The binder covers a largely basic surface of a NIPSNAP domain-containing protein, formed by the start of a helix, nearby strand residues and several loops. It is a 94-residue minibinder built from helices and loops. All structures and binding outcomes here are predicted, not measured.

Target sequence: MPFTEICIYQVKPQKVEEFETLMLEVKSFLEKQEGLLLFRFIKREYRIDMEQIKEGLPPLKINRIVKSVKYMLYWEFDTKESYGMAQKNLYNSYWKSIEKCLIVPHDKYLGEQLF

Starting binder sequence: SIEKELIRRLRKALIAYDKKYGDDEDEFYGEFTGFPSDSEFFNFLFDDTKEVINYRKLLIELKNQDDISEEQREMIIAIIKILQQLIEYFKRQQ

Folding the sequences together gives this model.
């Protein structure tokens, strides 16, 4: 059963370019970590509009000043132990750089894949 | 000072914008009103002049989107003008 993390980053709008460049480097770093099975990095660009949803229409782009730009990082590891080591290595190498881009501390949700 | 007045105006403009166009789905810590001083508000939002420049660029892109109202565009333009004055002030201090 893959061990799974969802991480939510809230990035200062004016640091989006810096953060995305950093995360490309982080991606390459993580691809070298033992036990990584899957990595997805998602940028929130679309707003929730219930009229659009009820009509089955494509989502609309965010059209206002935001306080943060939200990103979701989804990753799967073969074991909790390999996840733990990869997290240690990631934070030793990148935590300060990541933290500087954030408006608030990031959220982490840890779990096991059900399906 | 000129800087303090521009920061005060920026904070007020962002508060007014957020009151009208803010979204409950964009929940996160702190309202722009939650800082004890205008300086703390500004220093929380921006680390340096480069961030102010980049923020202004983002707002310019936003004001050009097809699906914003004239009123919303006018408020964004007002914020952009304050940011430009701050950038010009900071450049003169070099």
């Amino acid at each position: 059963m893959p061990f799974t993390e969802i991480c939510i980053y809230q990035v200062k709008p004016q640091k989006v370019e810096e953060f995305e460049t950093l995360m490309l480097e982080v991606k390459s770093f993580l691809e070298k970590q033992e036990g990584l099975l899957l990595f997805r990095f998602i940028k929130r660009e679309y707003r929730i509009d219930m009229e659009q949803i009820k009509e089955g229409l494509p989502p609309l782009k965010i059209n206002r000043i935001v306080k943060s730009v939200k990103y979701m990082l989804y990753w799967e590891f073969d074991t909790k132990e390999s996840y733990g080591m990869a997290q240690k290595n990631l934070y030793n190498s990148y935590w300060k750089s990541i933290e500087k881009c954030l408006i608030v501390p990031h959220d982490k949700y840890l779990g096991e894949q059900l399906f | 000072s000129i800087e303090k007045e521009l920061i005060r105006r920026l904070r007020k403009a962002l508060i007014a914008y957020d009151k009208k166009y803010g979204d409950d789905e964009d929940e996160f810590y702190g309202e722009f009103t939650g800082f004890p001083s205008d300086s703390e508000f500004f220093n929380f939002l921006f680390d340096d002049t480069k961030e102010v420049i980049n923020y202004r660029k983002l707002l310019i892109e936003l004001k050009n989107q097809d699906d914003i109202s004239e009123e919303q565009r006018e408020m964004i333009i007002a914020i952009i003008k304050i940011l430009q004055q701050l950038i010009e002030y900071f450049k003169r201090q070099q």

Each mutant is made from, and compared with, the best design so far, called the working design. Residues belong to the binder unless marked as the target's.

The first mutant combines Phe28→Leu, Glu51→Ala and Ile68→Val. Loop residue Phe28 rests on target Lys67, Ile103 and Val104, and Ile68 on target Asn63. Glu51, in helix 3, forms salt bridges with target Lys12 and Lys15 and a hydrogen bond with target Gln14. In short, binding is likely worse. Ala51 keeps only packing against target Gln14, while Leu28 and Val68 make glancing contacts. The lost charge pairs are a plausible cause, though all three positions give something up.

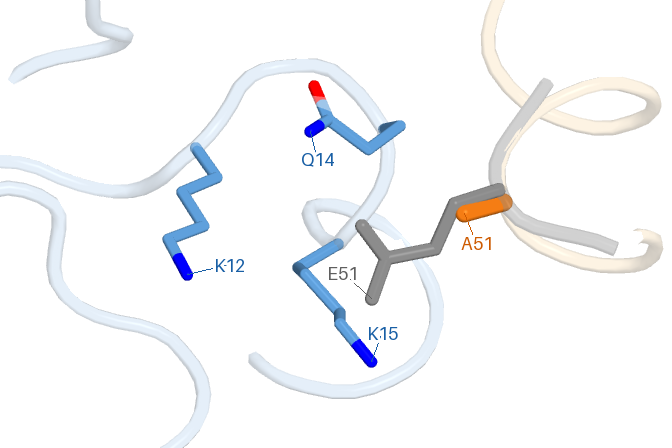
Glu51→Ala beside target Lys12, Gln14 and Lys15, with the old side chain gray, the new one orange and target residues blue. The close-ups each come from a single predicted structure, whose polar contacts are dashed; the description keeps to bonds found in a majority of the models.

Glu51→Gly alone changes the same partner of target Lys12, Gln14 and Lys15. Predicted affinity is lower than the working design's. Gly51 merely grazes target Gln14, and Asp47 loses its salt bridge to target Lys12. An acid between these lysines appears valuable, although glycine may also loosen the helix.

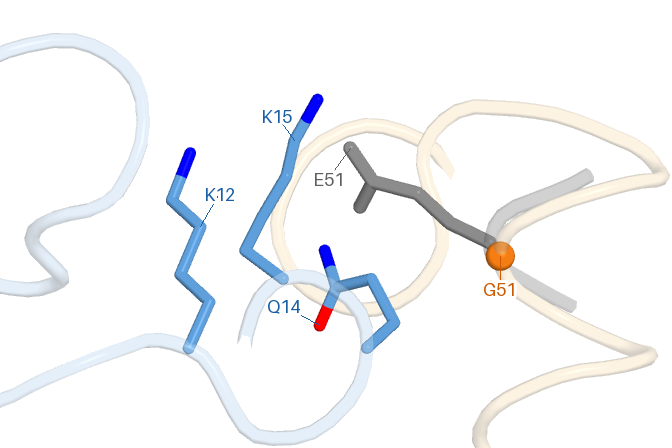
Glu51→Gly with target Lys12, Gln14 and Lys15.

Gln65→Arg alters a loop residue that lightly touches target Ile62 and Asn63. This mutant is expected to bind more avidly and becomes the working design. Arg65 hydrogen-bonds to the backbone of target Ile62 and packs against target Asn63, while Asp26 gains a salt bridge to target Arg44. Arginine's longer reach probably secures the backbone bond.

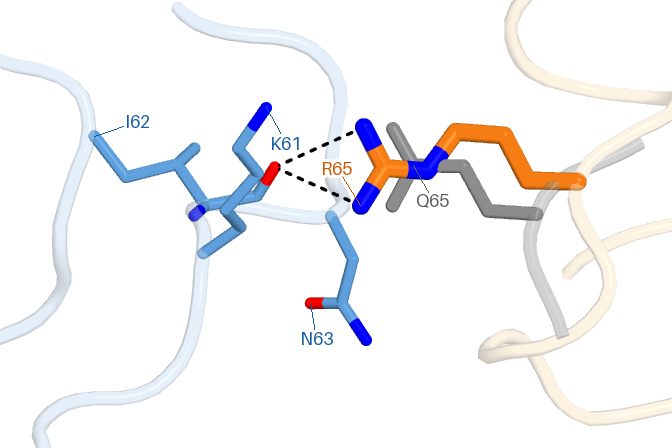
Gln65→Arg with target Lys61, Ile62 and Asn63.

Glu31→Gln, Phe44→Met and Phe46→Tyr come together. Glu31 brushes target Lys67, Phe44 in helix 2 lies against target Ile103, and Phe46 against target Gln14. The prediction is a much worse binder. Gln31 has no lasting contact, and Met44 and Tyr46 only skim the surface. Looser packing at both phenylalanine sites may be responsible, but no mutation is isolated.

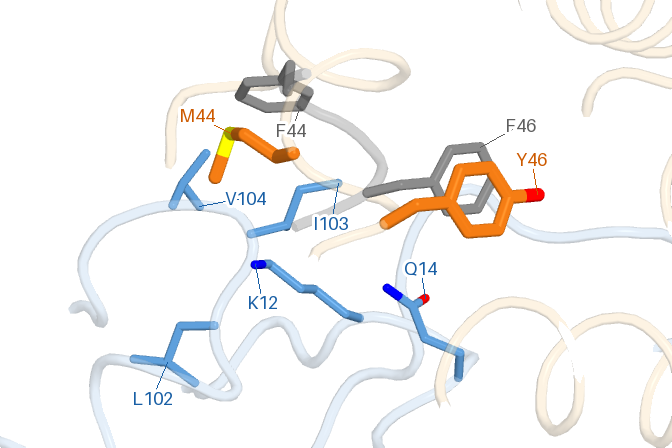
Phe44→Met and Phe46→Tyr with target Lys12, Gln14, Leu102, Ile103 and Val104.

Glu25→Asp shortens a loop residue that packs against target Ile48. Binding is likely unchanged, and the working design stays. Asp25 instead forms a salt bridge with target Arg44 and a backbone hydrogen bond with target Lys70, apparently an even trade.

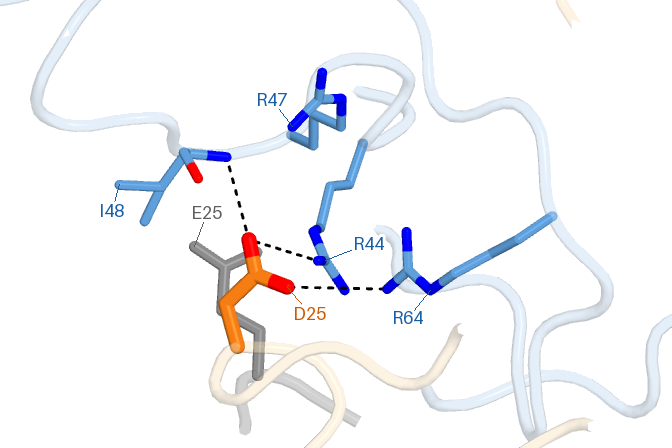
Glu25→Asp with target Arg44, Arg47, Ile48 and Arg64.

Leu62→Asp changes a helix 3 residue nestled against target Asn63, Arg64 and Ile65. Modelled affinity is far lower. Asp62 still touches target Arg64 and Ile65 and bonds to the latter's backbone, but Tyr17 loses both its packing and its hydrogen bond there. A charge probably suits this hydrophobic cluster poorly, since it must shed water to enter.

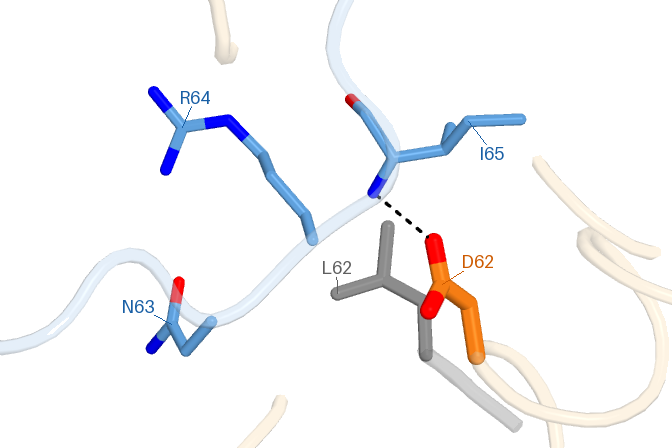
Leu62→Asp with target Asn63, Arg64 and Ile65.

Gln72→Leu replaces a helix 4 amide that hydrogen-bonds to the backbone of target Asn63. The mutant is predicted to bind less avidly. Leu72 sits loosely by target Asn63 and Arg64, and its inability to make that bond is the likely cost.

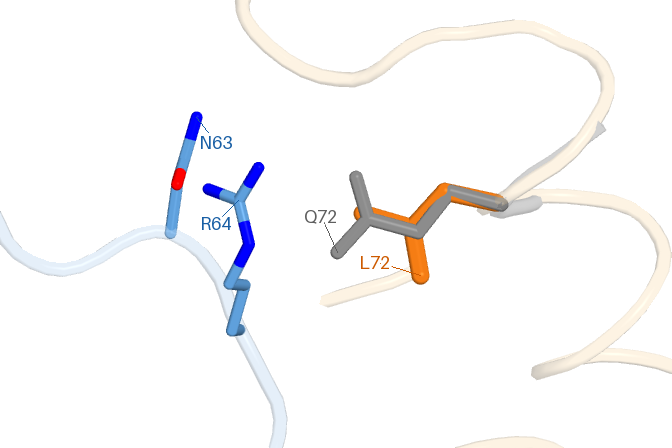
Gln72→Leu with target Asn63 and Arg64.

Phe28→Gly is paired with Leu58→Val. In the working design, Phe28 lies on target Gln10, and Leu58 in helix 3 on target Pro13 and Gln14. The pair gives a better predicted binder, and both mutations are carried forward. Gly28 makes no stable contact, Val58 retains target Pro13, and Tyr55 now packs there too. These contacts do not clearly explain the gain; a freer loop or a closer-seated helix could contribute.

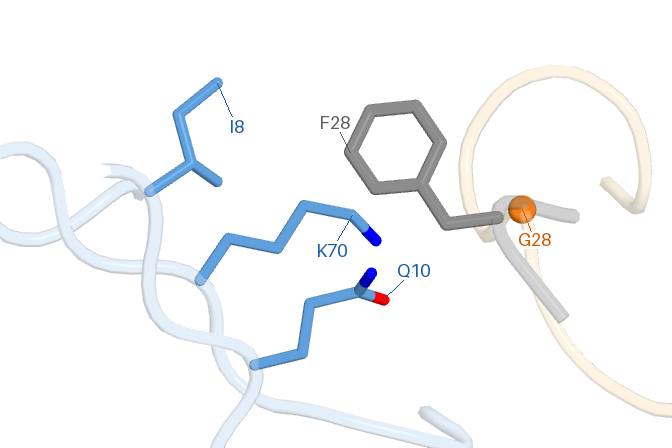
Phe28→Gly with target Ile8, Gln10 and Lys70.

Phe46→Leu and Ile68→Phe change loop residues that lean on target Gln14 and Asn63, respectively. The likely result is worse binding. Phe68 extends to target Arg64, but Leu46 hardly reaches target Gln14, and Asp26 and Glu27 lose hydrogen bonds to target Lys70 and Lys67. The added packing seems not to repay these losses.

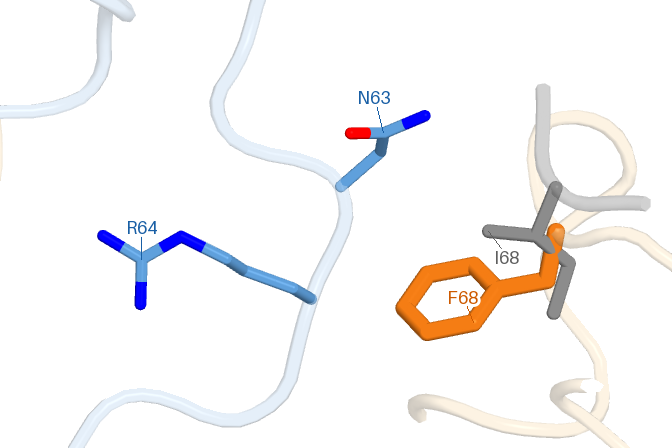
Ile68→Phe with target Asn63 and Arg64.

The next mutant carries Asp24→Glu, Tyr29→Gln and Glu51→His. Asp24 has no steady partner, Tyr29 grazes target Gln10, Lys67 and Val104, and Glu51 bridges target Lys12 and Lys15. Computed affinity falls sharply. Glu24 stays free, Gln29 brushes target Ile48, and His51 forms neither salt bridge. This fits a need for an acid at 51, though the other mutations may add to the drop.

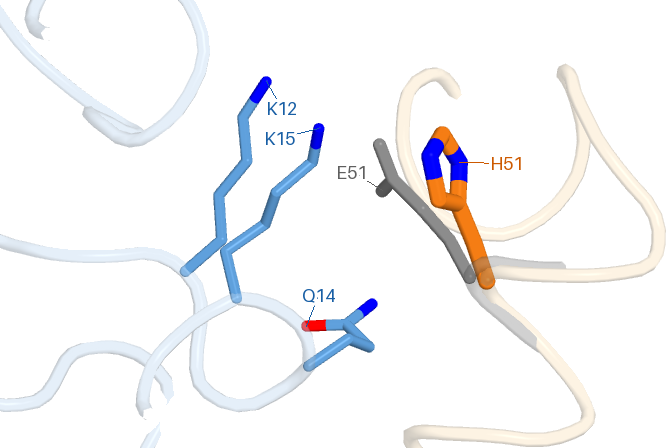
Glu51→His with target Lys12, Gln14 and Lys15.

Glu27→Phe, Glu51→Arg and Ile76→Thr are combined. Glu27 pairs with target Arg64, packs against target Val66 and Lys67, and bonds to the latter's backbone. Glu51 holds its lysines, and Ile76 in helix 4 touches target Ile65. The mutant is expected to bind far less avidly. No reliable binding arrangement emerges, so new contacts cannot be assigned. Removing two acids and placing arginine near lysines plausibly works against this basic surface.

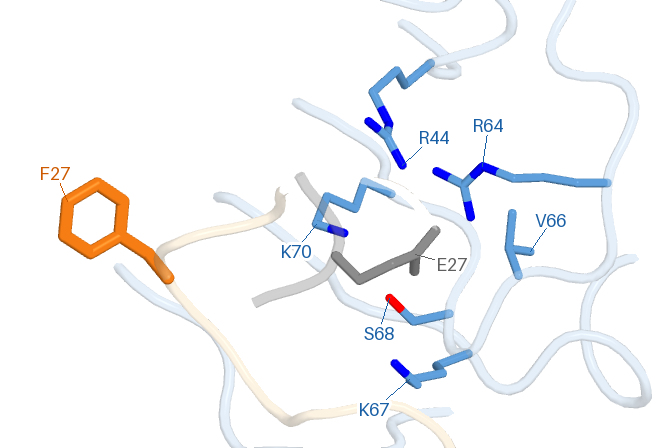
Glu27→Phe, with the mutant laid onto the earlier design's pose, beside target Arg44, Arg64, Val66, Lys67, Ser68 and Lys70.

Leu45→Glu alters a helix 2 residue whose backbone hydrogen-bonds to target Gln14. The model indicates a much worse binder. The binder shifts on the target, Glu45 only grazes target Lys12 and Gln14, and Glu27 loses its bonds to target Arg64 and Lys67. Although leucine bonds through its backbone, its hydrophobic side chain may hold this region in place.

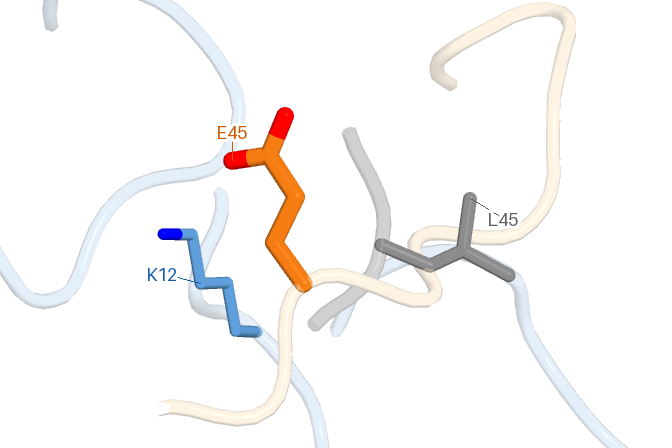
Leu45→Glu with target Lys12.

Tyr29→Pro, Gly30→Pro and Asp47→Ser all fall in loops. Tyr29 lightly touches target Gln10, Lys67 and Val104, the Gly30 backbone bonds to target Lys67, and Asp47 pairs with target Lys12. Binding is likely better, and all three enter the working design. Pro29 packs against target Lys67 and Ile103, Pro30 makes slight contact, and Ser47 hydrogen-bonds to target Lys12. Glu25 gains contacts with target Arg44, Arg47 and Ile48, while Asp26 and Glu27 lose salt bridges. The prolines may stiffen the loop in a useful shape, but their share cannot be separated from the serine's.

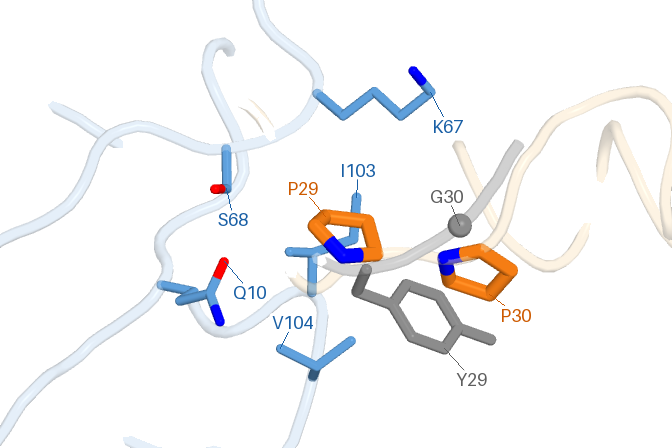
Tyr29→Pro and Gly30→Pro with target Gln10, Lys67, Ser68, Ile103 and Val104.

Glu25→Asp returns with Leu45→Phe. Glu25 now engages target Arg44, Arg47, Ile48 and Lys70, and Leu45 retains its backbone bond to target Gln14. Predicted affinity is similar, so neither mutation is kept. Asp25 keeps the bond to target Arg44 and trades the rest for a salt bridge with target Arg64. Phe45 preserves the backbone bond and adds packing on target Lys67 and Ile103. Both sites seem to tolerate similar chemistry, though opposing effects could cancel.

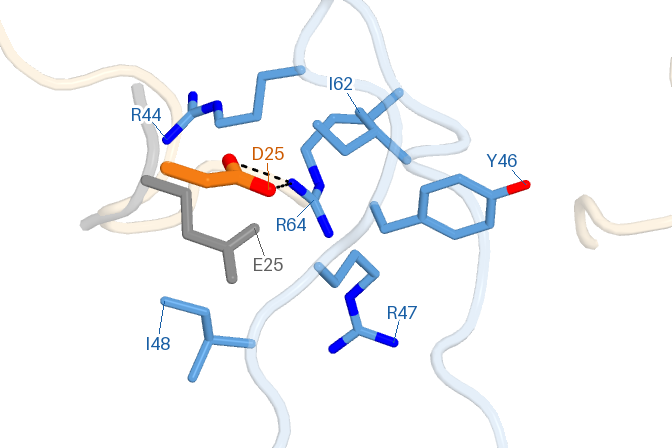
Glu25→Asp with target Arg44, Tyr46, Arg47, Ile48, Ile62 and Arg64.

Asp23→Glu, Glu25→Ile and Phe46→Ser follow. Asp23 skims target Arg64, Glu25 has the contacts just described, and Phe46 rests on target Gln14. The mutant is predicted to bind much less avidly. The binder moves, Glu23 and Ser46 lack stable contacts, and Ile25 settles against target Ile62 and Arg64. Pro29 and Glu31 also let go of target Lys67. Losing the acid at 25, the ring at 46, or both may unseat the binder.

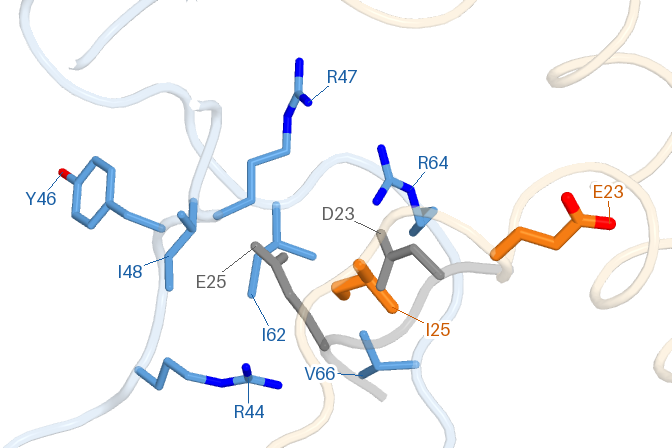
Glu25→Ile and Asp23→Glu with target Arg44, Tyr46, Arg47, Ile48, Ile62, Arg64 and Val66.

Phe32→Ala and Leu45→Asp replace a loop ring lying on target Lys67 and the leucine whose backbone bonds to target Gln14. The result is a far worse predicted binder. The pose changes, Ala32 loses contact, Asp45 scarcely meets target Gln14, and Glu25 releases target Arg44, Arg47 and Ile48. The resemblance to Leu45→Glu suggests that acids disrupt position 45, though the missing ring may also matter.

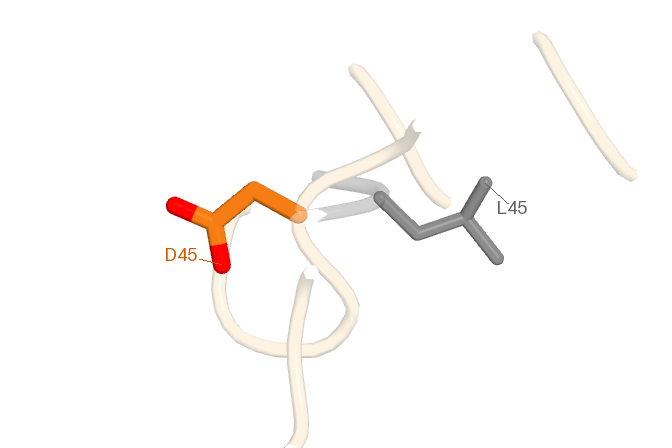
Leu45→Asp, with the old binder laid onto the new pose and no target residue close enough to draw.

Pro30→Arg, Ser47→Tyr and Asn54→Gln are made together. Pro30 brushes target Lys67 and Val104, Ser47 hydrogen-bonds to target Lys12, and Asn54 in helix 3 packs against target Gln14. Binding is likely worse. Gln54 keeps its contact, but Tyr47 loses the hydrogen bond and Arg30 grazes the like-charged target Lys67. Either change, or a less rigid loop, could account for the decline.

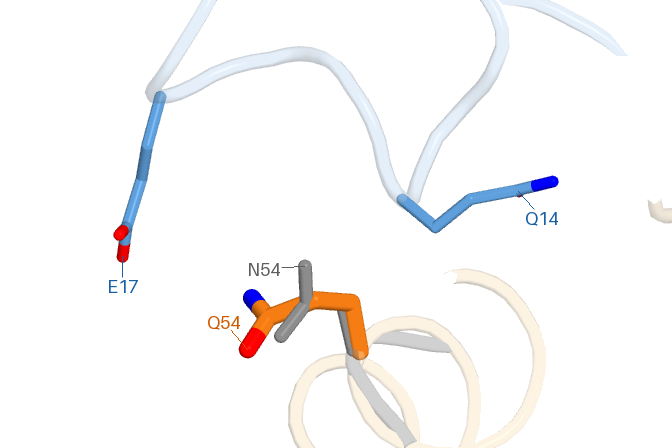
Asn54→Gln with target Gln14 and Glu17.

The best design overall carries Phe28→Gly, Tyr29→Pro, Gly30→Pro, Asp47→Ser, Leu58→Val and Gln65→Arg. It is predicted to bind far better than the starting binder, with a confidently modelled interface.

Final binder sequence: SIEKELIRRLRKALIAYDKKYGDDEDEGPPEFTGFPSDSEFFNFLFSDTKEVINYRKVLIELKNRDDISEEQREMIIAIIKILQQLIEYFKRQQ

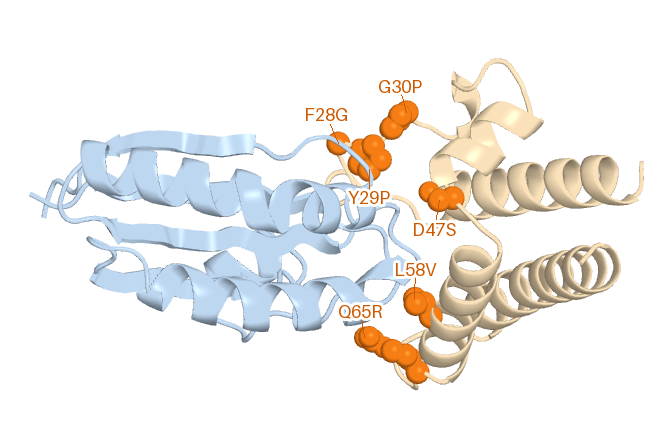
The final complex, with the target pale blue, the binder pale orange and side chains that differ from the start as orange spheres.

At target Lys12, Gln14 and Lys15, the predictions favor glutamate at 51 and a hydrophobic residue at 45. Phenylalanines at 44 and 46 and a small hydrogen-bonding residue at 47 also appear useful, on evidence from combined mutations only. Along target Ile62 to Ile65, they favor hydrophobic Leu62 beside Tyr17, with Arg65 and Gln72 bonding to the target backbone. Around target Arg44, Lys67 and Lys70, they favor an acidic loop with glutamate or aspartate at 25, and the Gly28, Pro29, Pro30 stretch, which arrives together with Val58 and Ser47. They disfavor removing the acid at 51, placing leucine at 72, and introducing acids at 45 or 62. Even on this basic surface, negative charge appears to help where it meets a lysine or arginine without displacing hydrophobic packing.